# Designing a minibinder against a DUF1508 protein

The target, a DUF1508 domain-containing protein from Alloactinosynnema sp. L-07: MAVARFQIYRSASTGVTWRFLSANNRSIGQAADTFDDASSCAVALRDLCERLSSASVIINREGPKQLWAWRIRIADQDLAVSSRRYHRRVQASYACRSFLELVAEAPNSELPRLVHF

The starting 72-residue binder: QESREEFIRMMEEFIAEVRADIKEIENPEAKAKIEALLQRFINVFENIGEKDEMKLLELQVEIDDAFDEAQQ

Predicted structure:
Amino acid sequence: MAVARFQIYRSASTGVTWRFLSANNRSIGQAADTFDDASSCAVALRDLCERLSSASVIINREGPKQLWAWRIRIADQDLAVSSRRYHRRVQASYACRSFLELVAEAPNSELPRLVHF
Amino acid sequence: QESREEFIRMMEEFIAEVRADIKEIENPEAKAKIEALLQRFINVFENIGEKDEMKLLELQVEIDDAFDEAQQ
């Protein structure tokens, strides 16, 4: 059984990014942006985790199906977004709460390593 | 305590919203499937343990998928 954790990885089409995986390896949240390399991604991730208590939670309809997503925003910049979209606002709210609780419980002794696929 | 009360409100709101949406489903097989999934959700919620929060999230996804199938 895995533990809930951040993962930094390289996508051929989008560059380096991070996601937060549940213990069952389901993606719950991810970076709102991409990065040039693993070092800058890790720095941004650390900054997010350190400033998370001052962040705003934004829950809006997005995309062509107008499904609900959550975003974590600091200083008018989105730093994290839900990995999926939801049919109901309350689902997005609960998913965001779950993300925040799991992140607060995750070990933060080391930055996540770049995973090569 | 306030966090627990908020959690309960979210779950009760979700259940109420799903019940209202079920009434709009005409296909009896689809309606029965979604009712069964909602009952499973309620059972987990009423007996919630330490490791069951992710189960609730997964059941919400199954319910959404079942509504999508009902509209196809």

The target site combines a helical surface (Val90, Gln91, Tyr94, Arg97) with arginine-rich loops (Asn24, Arg26, Arg84, His87, Arg88). The binder meets it with helices 1 and 3. All structures and binding outcomes here are computed predictions, not experimental measurements. Every substitution is made in the binder's running best, initially the starting design.

## Variant 1

Q: Is glutamate 17 to proline, with glutamate 58 to glutamine, predicted to leave binding stronger, weaker or unchanged?

A: Much weaker, with no reliable bound arrangement. Glu17 previously lay against target Arg88, while Glu58 hydrogen-bonded to target Asn24 and paired with Arg26. Proline may disrupt helix 1, and glutamine cannot form a salt bridge, but their effects cannot be separated.

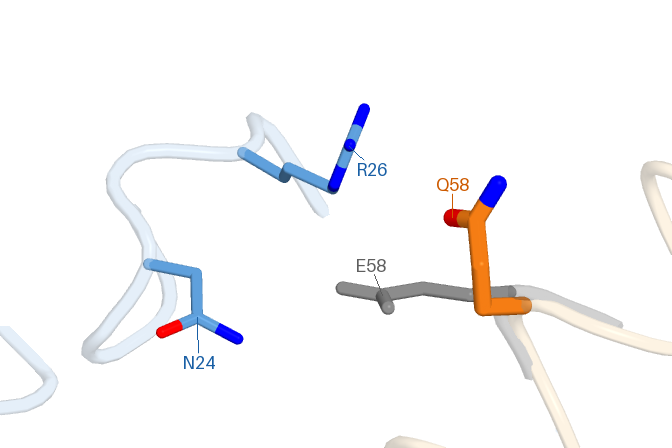
Glutamate 58 to glutamine, overlaid on the earlier pose, with the old side chain gray, the new orange, and target Asn24 and Arg26 blue. Each close-up shows one of several predicted models, with close polar atoms joined by dashes; some don't hold up in repeat predictions, and the text doesn't count them.

## Variant 2

Q: Give me a call on aspartate 64 to alanine plus phenylalanine 67 to leucine: keep, cut or indifferent?

A: Cut; predicted binding worsens sharply, and the binder's placement becomes uncertain. Alanine cannot reproduce Asp64's hydrogen bonds to target His87 and Gln91 or its salt bridge to Arg88. Phe67 only grazed that arginine, though its replacement may contribute.

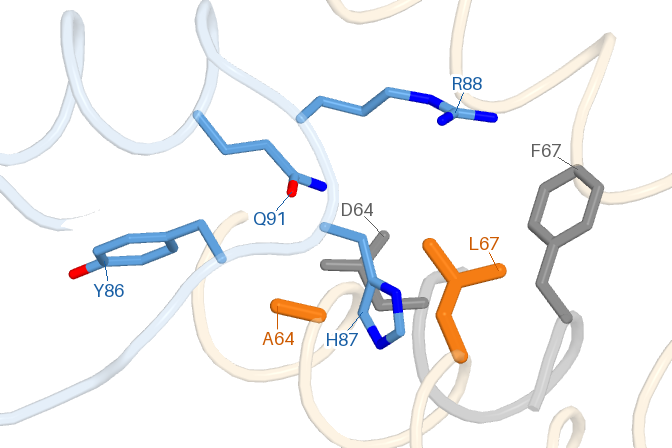
Aspartate 64 to alanine and phenylalanine 67 to leucine, near target His87, Arg88 and Gln91.

## Variant 3

Q: Is valine 61 to aspartate expected to increase affinity?

A: Yes, an increase is expected, and this becomes the running best. On helix 3, Val61 simply rested against target Arg84. Aspartate keeps that contact and adds salt bridges to target Arg26 and Arg84, plus a backbone hydrogen bond with the latter. Negative charge appears to suit this basic patch.

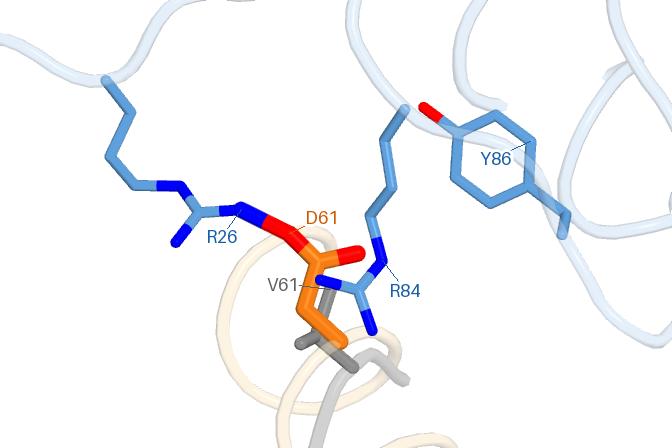
Valine 61 to aspartate, near target Arg26 and Arg84.

## Variant 4

Q: Which bin fits glutamine 60 to glutamate: stronger binder, weaker binder or no change?

A: A much weaker binder is predicted, without a dependable pose. Gln60 sat against target Gln91. Glutamate has nearly the same shape, so the likely cost is burying a charge beside a neutral partner.

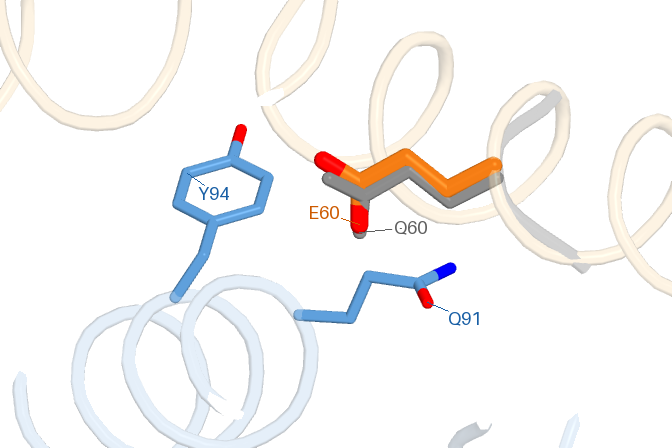
Glutamine 60 to glutamate, near target Gln91 and Tyr94.

## Variant 5

Q: Keep, cut or indifferent: aspartate 64 to glycine with phenylalanine 67 to tyrosine?

A: Cut; modelled binding is far worse, and no convincing complex forms. Glycine removes the side chain linking target His87, Arg88 and Gln91, and may loosen binder helix 3. The tyrosine's share is unknown.

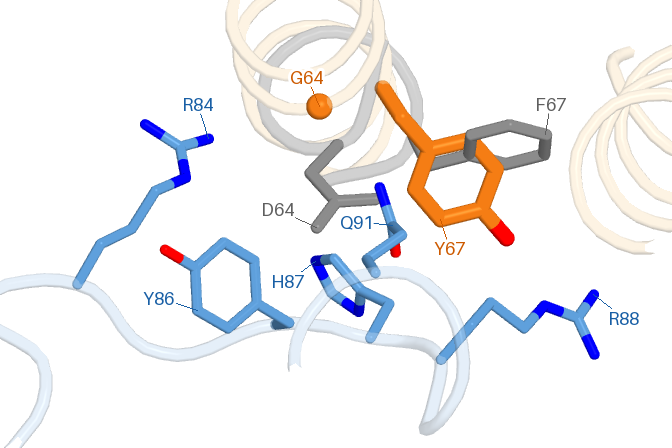
Aspartate 64 to glycine and phenylalanine 67 to tyrosine, near target His87, Arg88 and Gln91.

## Variant 6

Q: Should aspartate 61 to glutamine, with aspartate 68 to serine, raise predicted affinity?

A: No; a large decrease is expected, with the docking unresolved. Asp61 paired with target Arg26 and Arg84, and Asp68 hydrogen-bonded to target His87. Removing both acids plausibly weakens attraction to these loops, though neither can be blamed alone.

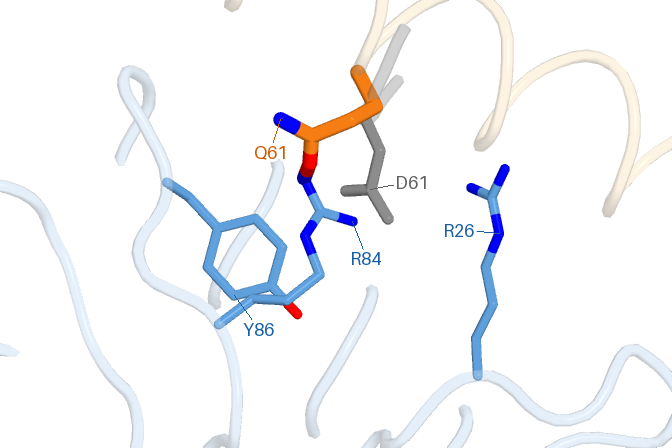
Aspartate 61 to glutamine, near target Arg26 and Arg84.

## Variant 7

Q: Stronger, weaker or unchanged: where does aspartate 64 to tyrosine plus phenylalanine 67 to lysine belong?

A: Far weaker in the prediction, which finds no trustworthy placement. A bulky ring replaces Asp64's compact, hydrogen-bonding acid, and lysine brings positive charge toward target Arg88. Either could be responsible.

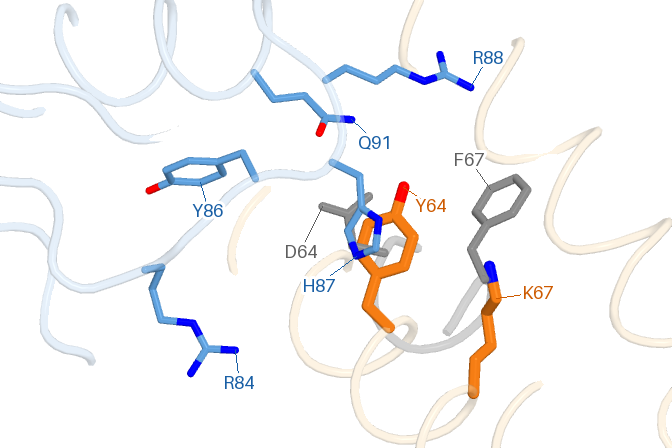
Aspartate 64 to tyrosine and phenylalanine 67 to lysine, near target His87, Arg88 and Gln91.

## Variant 8

Q: What is the call on aspartate 21 to asparagine: keep, cut or indifferent?

A: Cut; computed binding falls steeply. Asp21, on helix 1, formed a salt bridge with target Arg88, whereas asparagine finds no lasting partner. The binder shifts and loses contacts with target Ser93 and Arg97. Binder Glu17 pairs with the arginine instead, apparently without compensating.

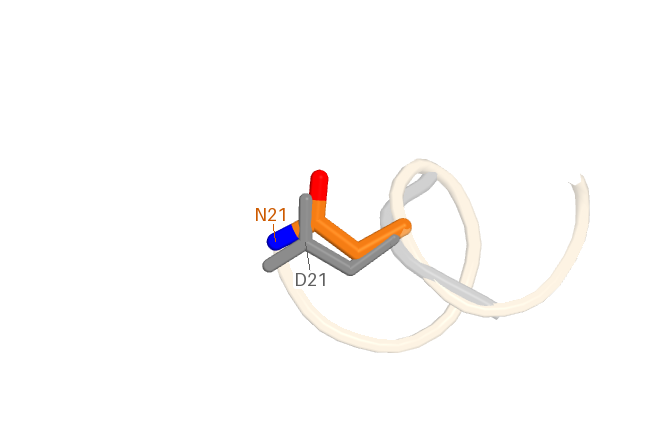
Aspartate 21 to asparagine, with the old binder overlaid on the new pose.

## Variant 9

Q: Is glutamine 60 to methionine expected to increase affinity?

A: Yes, an increase is expected, and Met60 joins Asp61 in the running best. Methionine retains the contact with target Gln91 and also reaches Tyr94. A flexible, nonpolar chain probably fits that aromatic ring better than an amide does.

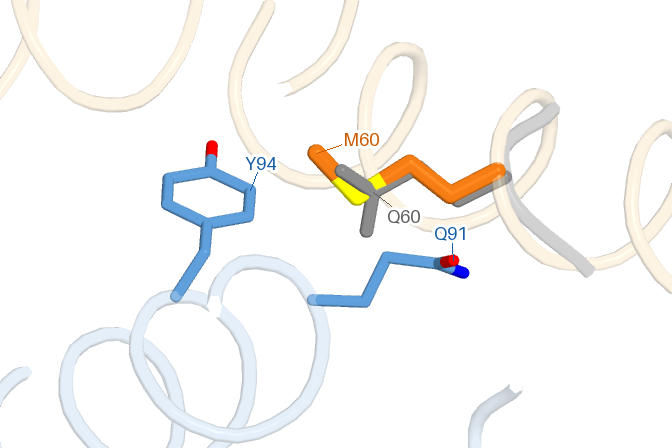
Glutamine 60 to methionine, near target Gln91 and Tyr94.

## Variant 10

Q: Does glutamate 13 to arginine, with phenylalanine 67 to lysine, sort as stronger, weaker or unchanged?

A: Predicted binding is much weaker. Binder position 13 loses contact with target Val90, and the pose moves. Phe67 lies against target Arg88 in the running best, so lysine puts like charges together, suggesting repulsion.

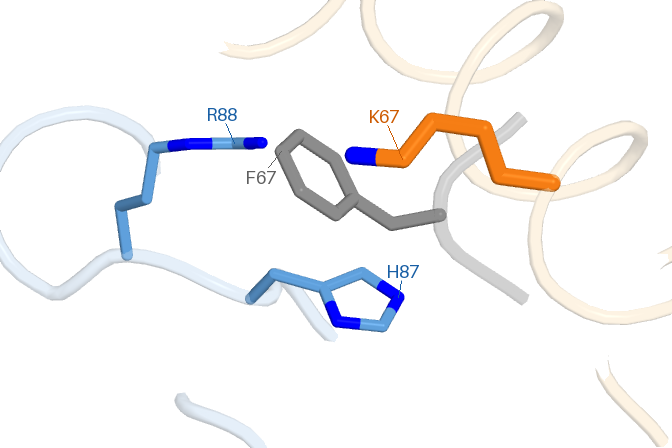
Phenylalanine 67 to lysine, near target His87 and Arg88.

## Variant 11

Q: Keep, cut or indifferent: glutamate 50 to valine?

A: Indifferent; predicted binding is about flat, and the running best stands. Neither side chain at this binder loop position engages the target consistently.

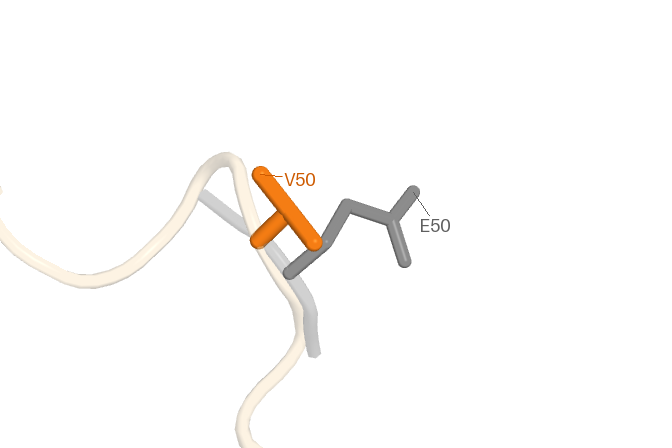
Glutamate 50 to valine, with no target residue close enough to draw.

## Variant 12

Q: Is aspartate 64 to asparagine expected to raise affinity?

A: No; a large decrease is expected. Asparagine still hydrogen-bonds to target His87 and Gln91, but loses the bond to His87's backbone and the salt bridge to Arg88. Binder Phe67 also leaves that arginine. Similar shape is evidently insufficient.

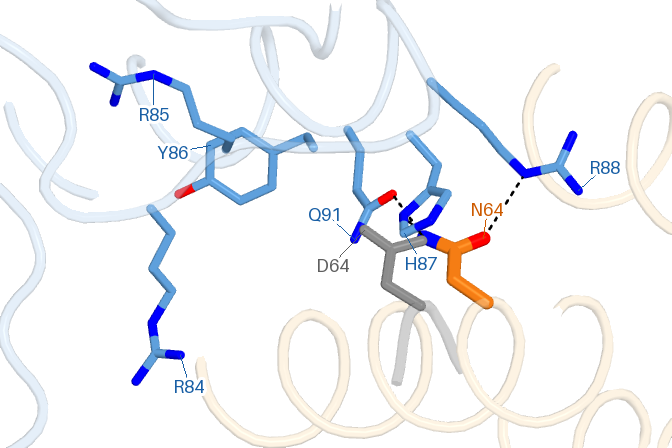
Aspartate 64 to asparagine, near target His87, Arg88 and Gln91.

## Variant 13

Q: Which bin fits methionine 60 to leucine: stronger binder, weaker binder or no change?

A: A far weaker binder, as modelled. Both residues touch target Gln91 and Tyr94, so the contacts do not explain the drop. Branched leucine may fit less comfortably than unbranched methionine.

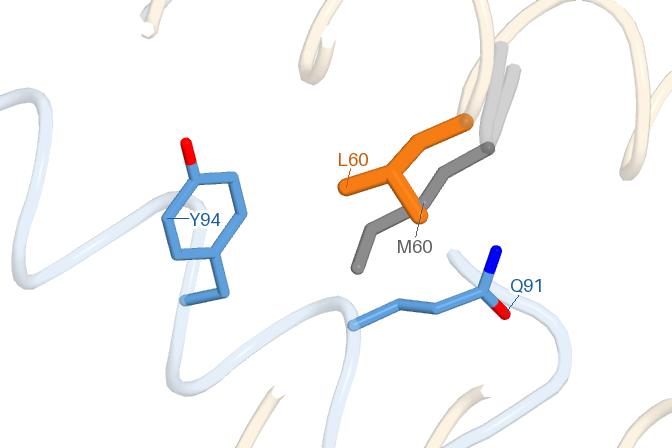
Methionine 60 to leucine, near target Gln91 and Tyr94.

## Variant 14

Q: Give me a call on aspartate 64 to glutamine: keep, cut or indifferent?

A: Indifferent; computed binding hardly moves, so Asp64 stays. Glutamine gives up the links to target Arg88 and Gln91 but touches Arg84 and hydrogen-bonds to the backbone of Arg85 and His87. Aspartate and glutamine both reach His87's backbone while asparagine does not, suggesting that this bond matters more than charge.

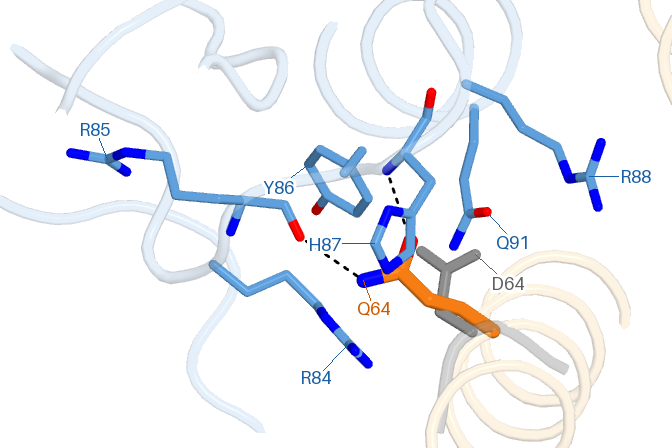
Aspartate 64 to glutamine, near target Arg84, Arg85 and His87.

## Variant 15

Q: Should glutamate 53 to lysine increase predicted affinity?

A: No; little change is expected, and it is not carried forward. Lysine turns a like-charge encounter with target Glu101 into a salt bridge and touches Ser98. Exposed ion pairs compete with water, which may explain the lack of benefit.

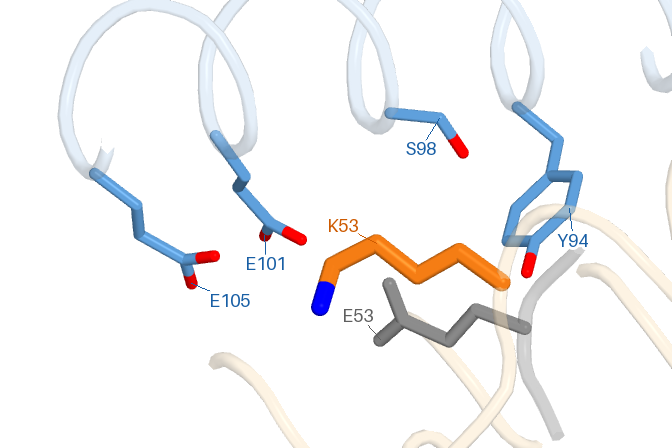
Glutamate 53 to lysine, near target Tyr94, Ser98 and Glu101.

## Variant 16

Q: Stronger, weaker or unchanged: where does glutamate 6 to asparagine belong?

A: Predicted binding is essentially unchanged, so Glu6 stays. Either residue on helix 1 only brushes target Arg97. Binder Ser3 loses a hydrogen bond to that arginine at little apparent cost.

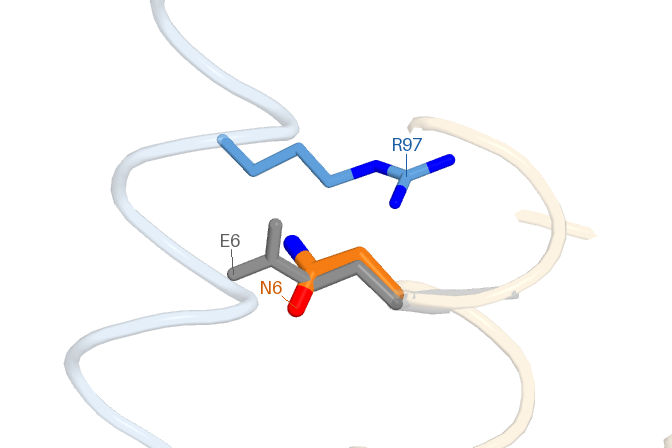
Glutamate 6 to asparagine, near target Arg97.

## Variant 17

Q: Keep, cut or indifferent: glutamate 13 to arginine alone?

A: Indifferent; modelled binding is roughly level, and Glu13 remains. Both side chains lean on target Val90. This points to Lys67, alone or in combination, as the trouble in variant 10.

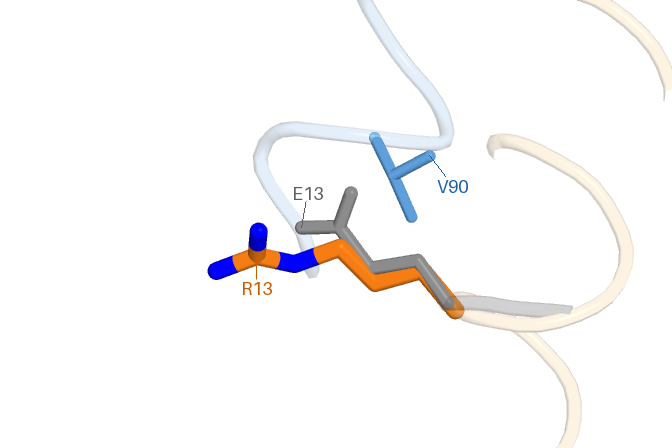
Glutamate 13 to arginine, near target Val90.

## Variant 18

Q: Is glutamate 53 to proline, with methionine 54 to threonine, expected to increase affinity?

A: Yes, an increase is expected, and both enter the running best. Glu53 made a backbone hydrogen bond with target Tyr94 but sat near acidic Glu101. Pro53 instead nestles against target Tyr94, Ser98 and Leu102, while position 54 trades target Ile28 for Asn24. Proline often suits a helix's first turn and adds nonpolar contact here, but neither substitution is tested alone.

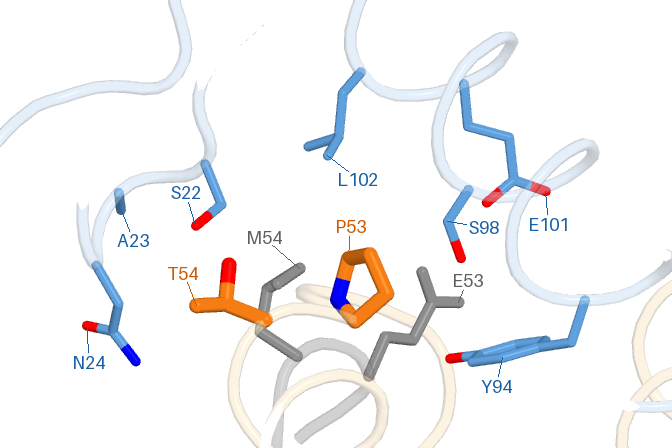
Glutamate 53 to proline and methionine 54 to threonine, near target Asn24, Tyr94, Ser98 and Leu102.

## What this target wants

The overall best is variant 18, carrying Pro53, Thr54, Met60 and Asp61: QESREEFIRMMEEFIAEVRADIKEIENPEAKAKIEALLQRFINVFENIGEKDPTKLLELMDEIDDAFDEAQQ

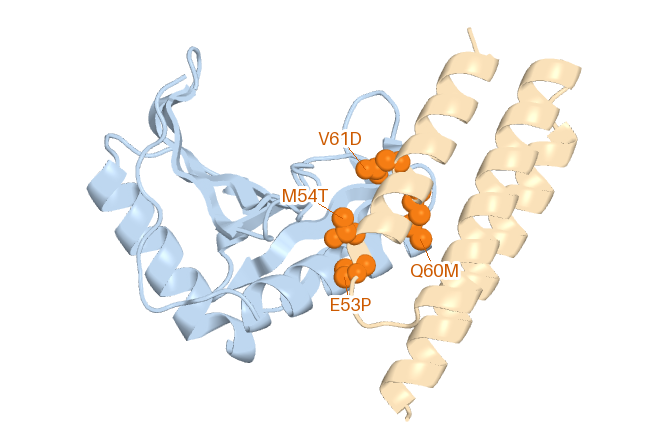
The final complex, with the target pale blue, the binder pale orange and side chains changed from the start as orange spheres.

This design is predicted to bind far better than the starting one, with a confidently modelled interface.

Facing the target's basic loops, the predictions favor binder acids: Asp21 for target Arg88, and Asp61 for target Arg26 and Arg84. Binder position 64 does best with aspartate or glutamine, which hydrogen-bond to the backbone of target His87.

Along the target's helix, they favor nonpolar contact around Tyr94, from flexible binder Met60 and from Pro53, introduced together with Thr54. Binder Phe7, Met10, Met11, Phe14, Leu56 and Leu57 also cover this helix, though no variant tests them.

The predictions argue against asparagine at binder positions 21 or 64, glutamate or leucine at 60, and probably lysine at 67, beside target Arg88.